Client: The target is gas vesicle protein GvpF from Eubacteriales: MSMTGKYIYCFIAENEKKIFCNSTLSSVTSAVYSIPYKGISAIVSDTNIYEYDPSRKNVRSHQQIVSRIMESYTIIPVAFGTVSNNKLETEKYIANNYDNLVKQLDYFKDKFEVGLRATWNDDFFNEDIENDDIKALKAIVSGKDENEVLIDKVQLGKFVEQATLRKKEEYIALIYEPLSKIAVESNTKDDLPIKTVFNANFLINKTDSDSFDNMVEKLCKPYDKKLNFSYTGPWPPYNFVNIKLKIESDNKKRK

The starting nanobody, numbered sequentially along its chain, is: EVQLVESGGGLVQPGGSLRLSCVGSGRTLRINEMGWYRQAPGQEPEFLARIDHDDDTEYADSVKGRFTISRDLAKSTVYLQMDYLKPEDTAVYYCNAKLGLGTDQAWGQGTQVTVSS

In silico complex, binder last:
Amino acid sequence: MSMTGKYIYCFIAENEKKIFCNSTLSSVTSAVYSIPYKGISAIVSDTNIYEYDPSRKNVRSHQQIVSRIMESYTIIPVAFGTVSNNKLETEKYIANNYDNLVKQLDYFKDKFEVGLRATWNDDFFNEDIENDDIKALKAIVSGKDENEVLIDKVQLGKFVEQATLRKKEEYIALIYEPLSKIAVESNTKDDLPIKTVFNANFLINKTDSDSFDNMVEKLCKPYDKKLNFSYTGPWPPYNFVNIKLKIESDNKKRK
Amino acid sequence: EVQLVESGGGLVQPGGSLRLSCVGSGRTLRINEMGWYRQAPGQEPEFLARIDHDDDTEYADSVKGRFTISRDLAKSTVYLQMDYLKPEDTAVYYCNAKLGLGTDQAWGQGTQVTVSS
Repeated sequence: MSMTGKYIYCFIAENEKKIFCNSTLSSVTSAVYSIPYKGISAIVSDTNIYEYDPSRKNVRSHQQIVSRIMESYTIIPVAFGTVSNNKLETEKYIANNYDNLVKQLDYFKDKFEVGLRATWNDDFFNEDIENDDIKALKAIVSGKDENEVLIDKVQLGKFVEQATLRKKEEYIALIYEPLSKIAVESNTKDDLPIKTVFNANFLINKTDSDSFDNMVEKLCKPYDKKLNFSYTGPWPPYNFVNIKLKIESDNKKRK
Repeated sequence: EVQLVESGGGLVQPGGSLRLSCVGSGRTLRINEMGWYRQAPGQEPEFLARIDHDDDTEYADSVKGRFTISRDLAKSTVYLQMDYLKPEDTAVYYCNAKLGLGTDQAWGQGTQVTVSS
């Protein structure tokens, strides 16, 4: 009945209360509207749910709203499932972080995020990482009793791991590094699956969109048999938000 | 500019199977999501299935368990495997690609699927 909580999608530069659309989260349809504090608004929906299940449907609904607002505004995206207790708490967060939010909005103006992920084609992985040390150890292990070559098998695994890392660094230098020089900002993810060469994010100016796309195509084409590329965007700049957007409820999170 | 071309439609008996293909050409960079819709005469288009850049899939209840969406990233191709087809599945099937943030998308011209004995 009383839905005093505020589910937060993003922040924008807006000083007026506006209604934008409807969203459906956890089968509850609510208006999407702004809560202004001076020149900045939080884009929210009313809720009595404070911990959202990160189902595909819920995450998609959140992302659709953020993307829709981004069509018309520079936004600071907020992570899925962020809920404040009420309007006052929401306004207080904006007030406490006002200068940082203004700086981030200015920084994100006329920019968007793109992603580039490179993975080995399974058929070419072994060939691509092969070297003389690996060949030699494979020959020692091949055709012998398992008990006779246990130490050699462990050493082979280490050589494969090292060769894989060196090859990843080579591709990062050949593909990622040139792109990072023309992006506004970029990063790569850590702790990737063994056959994921890199997973990179780039913040780019909208005016550079076509030239960036052309450079991606140029840099990736020599390797399109060995590697599979996933190039996506535009996205809200989630991976470049440098403000910790923690809005805590007094309730269950403190227990 | 992305151009989408569907293929694999045709006439099939009830209980049969078809595999639809949708090939993207032109500027196929930054396709964030692809999907399938269908439209019978005099009806609004019906969402069937979608697959995003992480290979997460979603299906309409009307086809869940019978239809499977998949893609081949290297070929810019998305597939719809349709099993246990019924006369009610008769429609023109359209491929769709989401290209931008909001409503920026491309559509194919469609391929006819007819399920009849």

Consultant: All structures and outcomes here are computed, and none is confirmed by experiment.

Client: What happens with R to K at position 27, L to E at 29, E to M at 33 and E to D at 58?

Consultant: Predicted binding is greatly reduced, and the model cannot place this variant reliably. In the starting design, CDR1 residues R27 and E33 form salt bridges with the target's D213 and R60, while L29 rests against D213 and Y231. Removing one charge pair and putting an acid near D213 could both hurt, but the replacements cannot be judged separately.

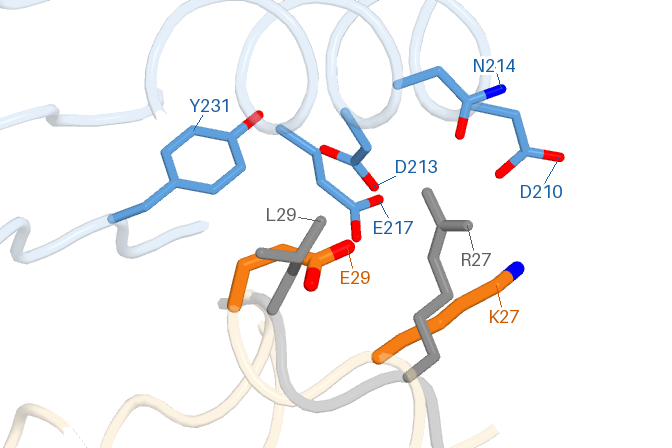
L29E and R27K laid onto the starting pose near target D213, E217 and Y231, with old side chains gray, new ones orange and target residues blue. The close-ups each come from a single predicted structure, whose polar contacts are dashed; the text follows the consensus of the predictions, so the two can differ.

Client: How about R to K at position 27, R to M at 30, T to S at 57 and L to P at 101?

Consultant: The set is predicted to be very harmful, and no dependable pose emerges. The binder's R30 normally pairs with target D213, hydrogen-bonds to S209 and lies along Y231 to G233. Methionine lacks its charge, while proline may not fill the space that L101 of CDR3 occupies by target M70 and P234. Either could contribute.

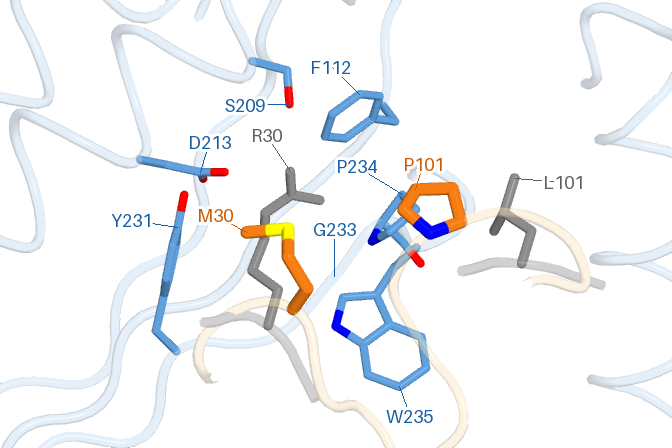
R30M and L101P laid onto the starting pose near target D213, Y231 and P234.

Client: And G to P at position 102, in CDR3?

Consultant: This variant is more likely to bind, by the model, and becomes the baseline. Glycine only grazes the target's E71, whereas the proline ring sits against S67, R68 and E71 on a target helix. That added surface, perhaps with a stiffer loop, seems to outweigh a lost backbone hydrogen bond between binder R30 and target Y231.

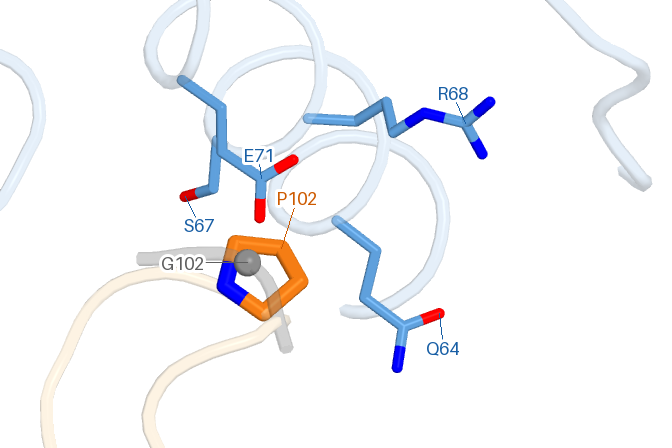
G102P beside target Q64, S67, R68 and E71.

Client: What about L to P at position 29, D to Y at 56, K to Q at 98 and L to Y at 101?

Consultant: Together they are predicted to be beneficial, so all four join the baseline. In CDR3, Q98 forms a hydrogen bond to target Q64 that lysine does not, and the larger Y101 reaches M70 as well as E71 and P234. In CDR2, Y56 still leans on target R56 but gives up the aspartate's salt bridge, and P29 loses leucine's contacts here. The CDR3 gains may explain the result, though none is tested alone.

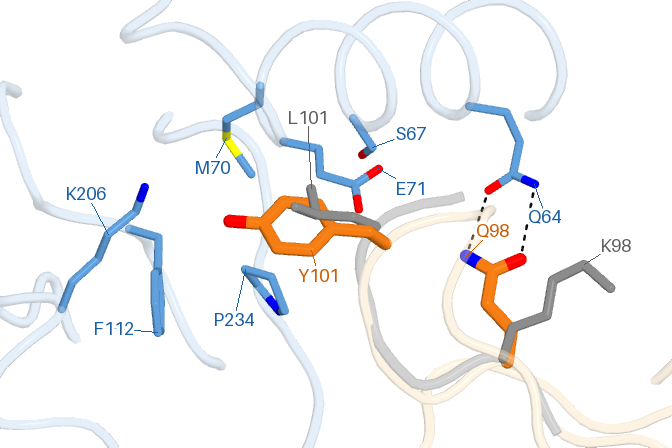
L101Y and K98Q near target Q64, M70, E71 and P234.

Client: What does G to I at position 100 do?

Consultant: It is predicted to be strongly deleterious. Isoleucine presses against target P234, which glycine only skims, but the binder's P102 loses contact with R68. A bulky, branched residue may distort a part of CDR3 that needs glycine's small size or flexibility.

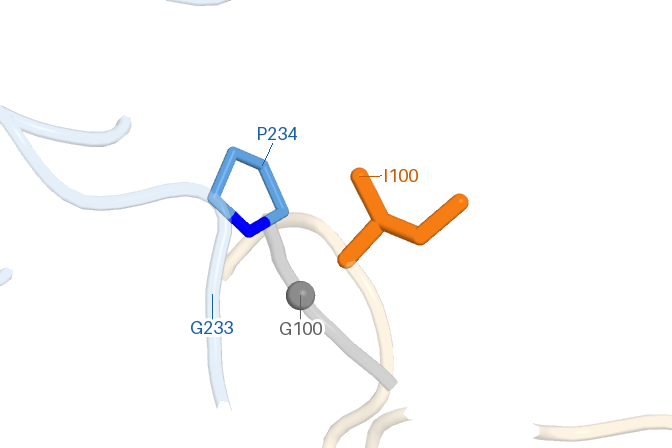
G100I beside target G233 and P234.

Client: Suppose we take D to V at position 52 and L to H at 99?

Consultant: Predicted binding is improved, and the baseline takes both. The contacts do not readily explain why. In CDR2, V52 gives up a salt bridge with target R56, and in CDR3, H99 has no consistent partner. The binder's Y56 gains contact with target K57, while its D54 loses a salt bridge with R117.

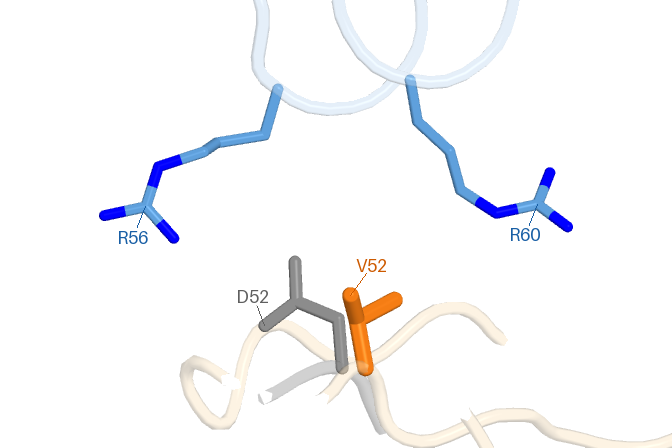
D52V near target R56 and R60.

Client: How does I to L at position 31 fare, with G to P at 100?

Consultant: That variant is much less likely to bind, by the model. L31 keeps the backbone hydrogen bond to target Y231 and adds packing there, and P100 meets W235, but the nanobody sits in a different pose. Losing glycine may again disturb CDR3, although a role for L31 cannot be excluded.

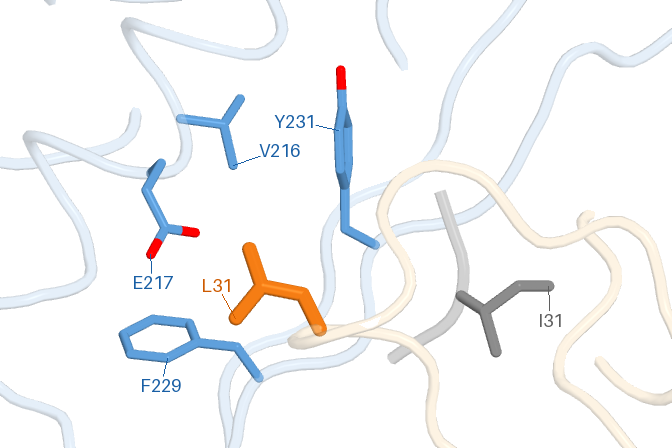
I31L near target F229 and Y231, with the old binder laid onto the new pose.

Client: What about R to N at position 30 alone?

Consultant: It is predicted to be severely harmful, leaving no trustworthy pose. In the baseline, this CDR1 arginine lies against the target's F112, V114 and Y231 to G233, hydrogen-bonds to S209 and the G233 backbone, and pairs with D213. Asparagine is polar, but short and uncharged, so it probably cannot do all those jobs.

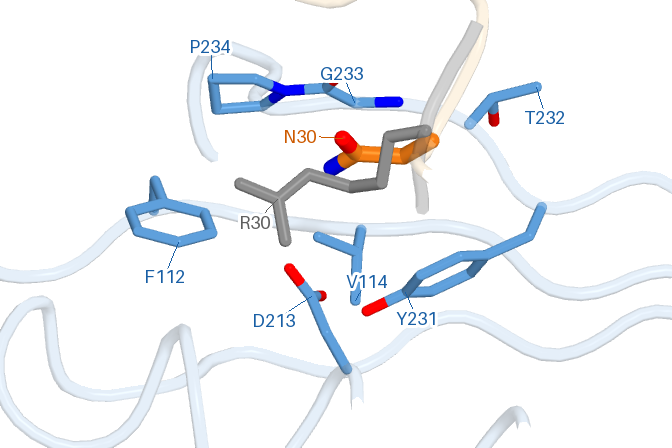
R30N near target F112, V114, D213 and Y231.

Client: And R to M at position 30, with N to Y at 32?

Consultant: Predicted binding is sharply reduced. Methionine preserves the packing on target F112, V114 and Y231 to G233, but loses the polar links, including those to S209 and D213. Y32 still touches W235 and bonds to G233, now through its own backbone. Nonpolar bulk at position 30 seems insufficient, though the tyrosine may share the blame.

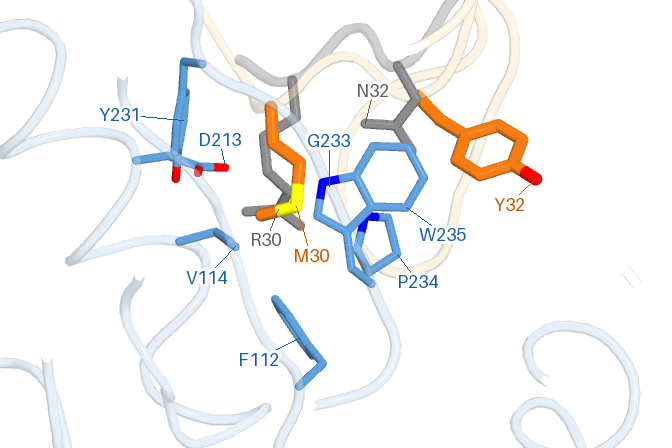
R30M and N32Y near target F112, D213, G233 and W235.

Client: What of R to L at position 30, N to H at 32, E to Q at 33 and G to P at 100?

Consultant: The combination is predicted to be highly deleterious, and its placement is uncertain. It removes the charges that pair with target D213 and R60, changes the asparagine that hydrogen-bonds to target G233, and constrains CDR3. Any of these could matter.

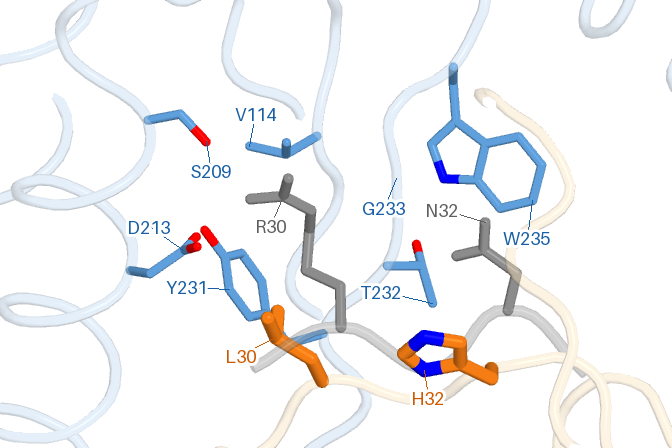
R30L and N32H laid onto the baseline pose near target D213, G233 and W235.

Client: Take P to L at position 29, Y to D at 56, Q to K at 98 and Y to G at 101. What follows?

Consultant: This variant is far less likely to bind, by the model. The first three restore starting residues, yet L29 has little contact, whereas P29 in the current baseline rests on target D213 and Y231. D56 loses the tyrosine's hold on target R56 and K57, K98 loses the bond to Q64, and G101 has no side chain to cover M70, E71 and P234. These losses probably add up.

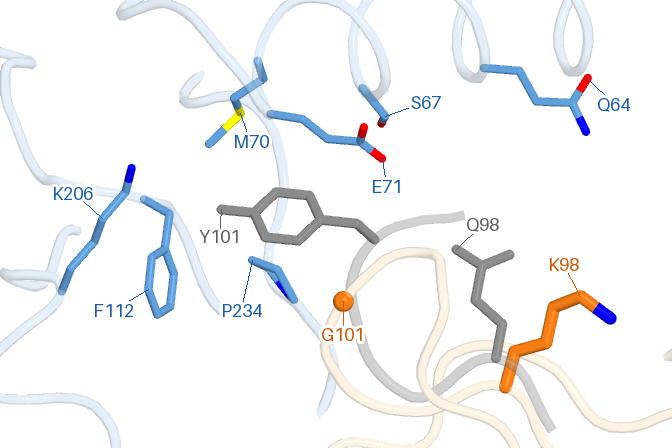
Y101G and Q98K near target Q64, M70, E71 and P234.

Client: What if we go back from P to G at position 102?

Consultant: The reversal is predicted to be very harmful. Glycine makes a backbone hydrogen bond to target E71, but the ring's packing on Q64, S67 and R68 disappears, as does the bond from binder Q98 to Q64. This suggests that proline both touches the helix and holds nearby binder residues in place.

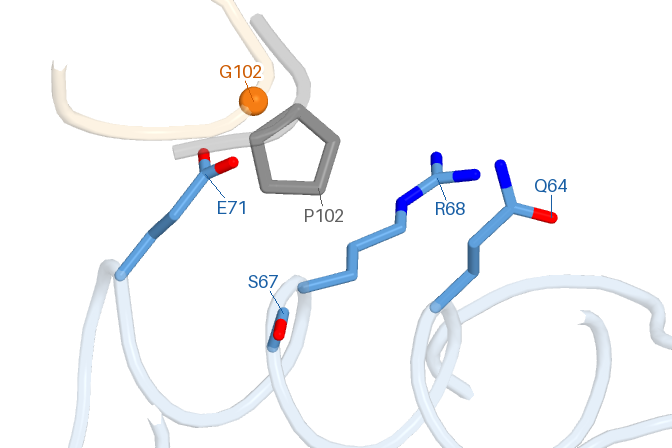
P102G beside target Q64, S67, R68 and E71.

Client: How about P to I at position 29, I to V at 31, Q to K at 98 and Y to P at 101?

Consultant: Predicted binding is heavily reduced. V31 retains the backbone bond to target Y231, but I29 hardly reaches that residue. K98 again forfeits the bond to target Q64, and P101 keeps P234 while losing M70 and E71. A looser fit of CDR3 against the helix is a plausible cause.

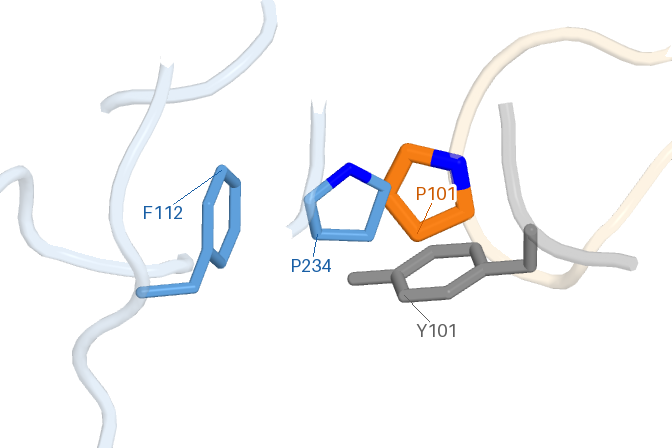
Y101P near target F112 and P234, with the old binder laid onto the new pose.

Client: And N to M at position 32, E to Y at 33, R to K at 50 and G to L at 100?

Consultant: These are predicted to be strongly deleterious, with no convincing pose. Lysine keeps the positive charge of binder R50, which sits close to the like-charged target R60, while tyrosine removes the acid that pairs with R60. N32's polar side chain and G100's small size also go, so the cause is unresolved.

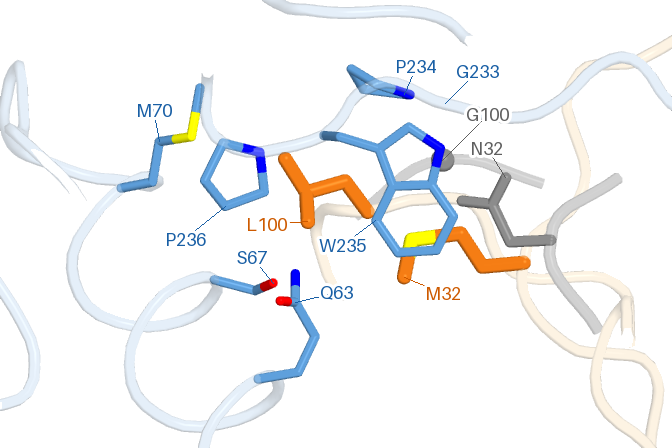
N32M and G100L near target G233, P234 and W235.

Client: What does R to T at position 30 give?

Consultant: It makes the nanobody much less likely to bind, by the model. Threonine keeps the packing along target Y231 to G233 and the hydrogen bond to the G233 backbone, but no longer reaches F112, V114, S209 or D213. The binder's R27 also loses its salt bridge with target E217. Arginine's reach and charge appear to secure this part of CDR1.

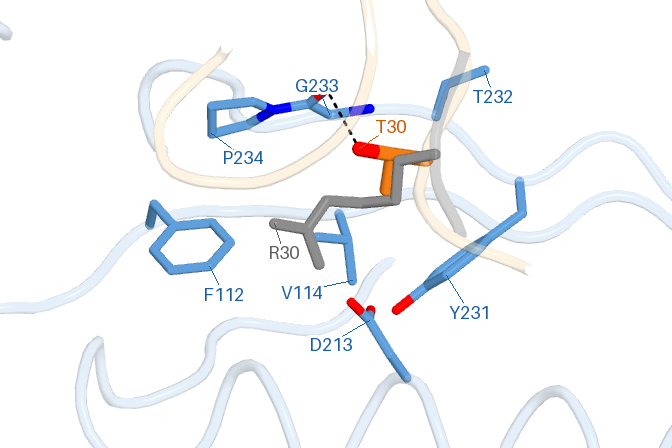
R30T near target F112, V114, D213 and Y231.

Client: And R to V at position 30?

Consultant: Valine is predicted to be very harmful, and the model settles on no reliable pose. Short and nonpolar, it cannot supply arginine's bonds to target S209 and D213, which fits the other replacements here.

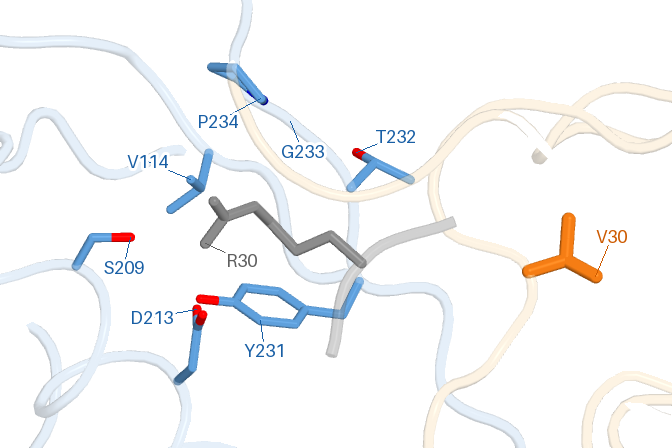
R30V laid onto the baseline pose near target S209, D213 and Y231.

Client: Which design comes out best, and what does this target want?

Consultant: The best carries P29, V52, Y56, Q98, H99, Y101 and P102. Its predicted binding is greatly improved over the start, with a confidently modelled interface. Its sequence is: EVQLVESGGGLVQPGGSLRLSCVGSGRTPRINEMGWYRQAPGQEPEFLARIVHDDYTEYADSVKGRFTISRDLAKSTVYLQMDYLKPEDTAVYYCNAQHGYPTDQAWGQGTQVTVSS

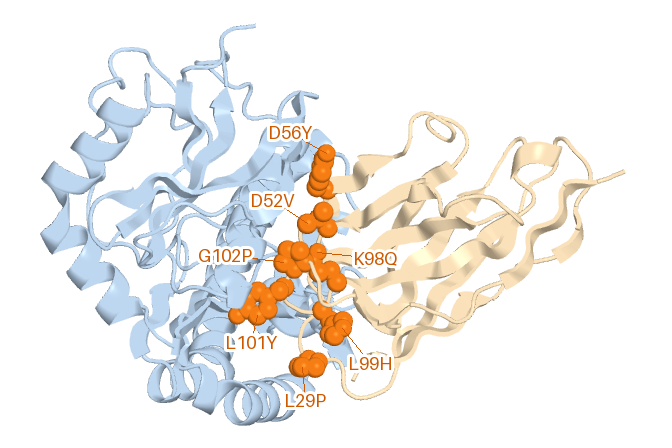
The whole final complex, with the target pale blue, the binder pale orange and side chains that differ from the start as orange spheres.

The predictions favor three binder features most clearly. Position 30 wants arginine, long enough to cross the target's F112, V114 and Y231 and charged to meet D213. Position 102 does better with proline than glycine against the target helix at Q64 to R68. Position 100 favors glycine.

With evidence only from combined replacements, they also favor neutral, polar Q98 facing target Q64, a large aromatic Y101 over M70, E71 and P234, and Y56 against target R56 and K57. The binder's N32 and E33 seem worth keeping for their bonds to target G233 and R60.

The predictions argue against short or uncharged residues at binder position 30, bulk at 100 and probably small residues at 101. Adding a contact brings little if it unsettles the loop around it.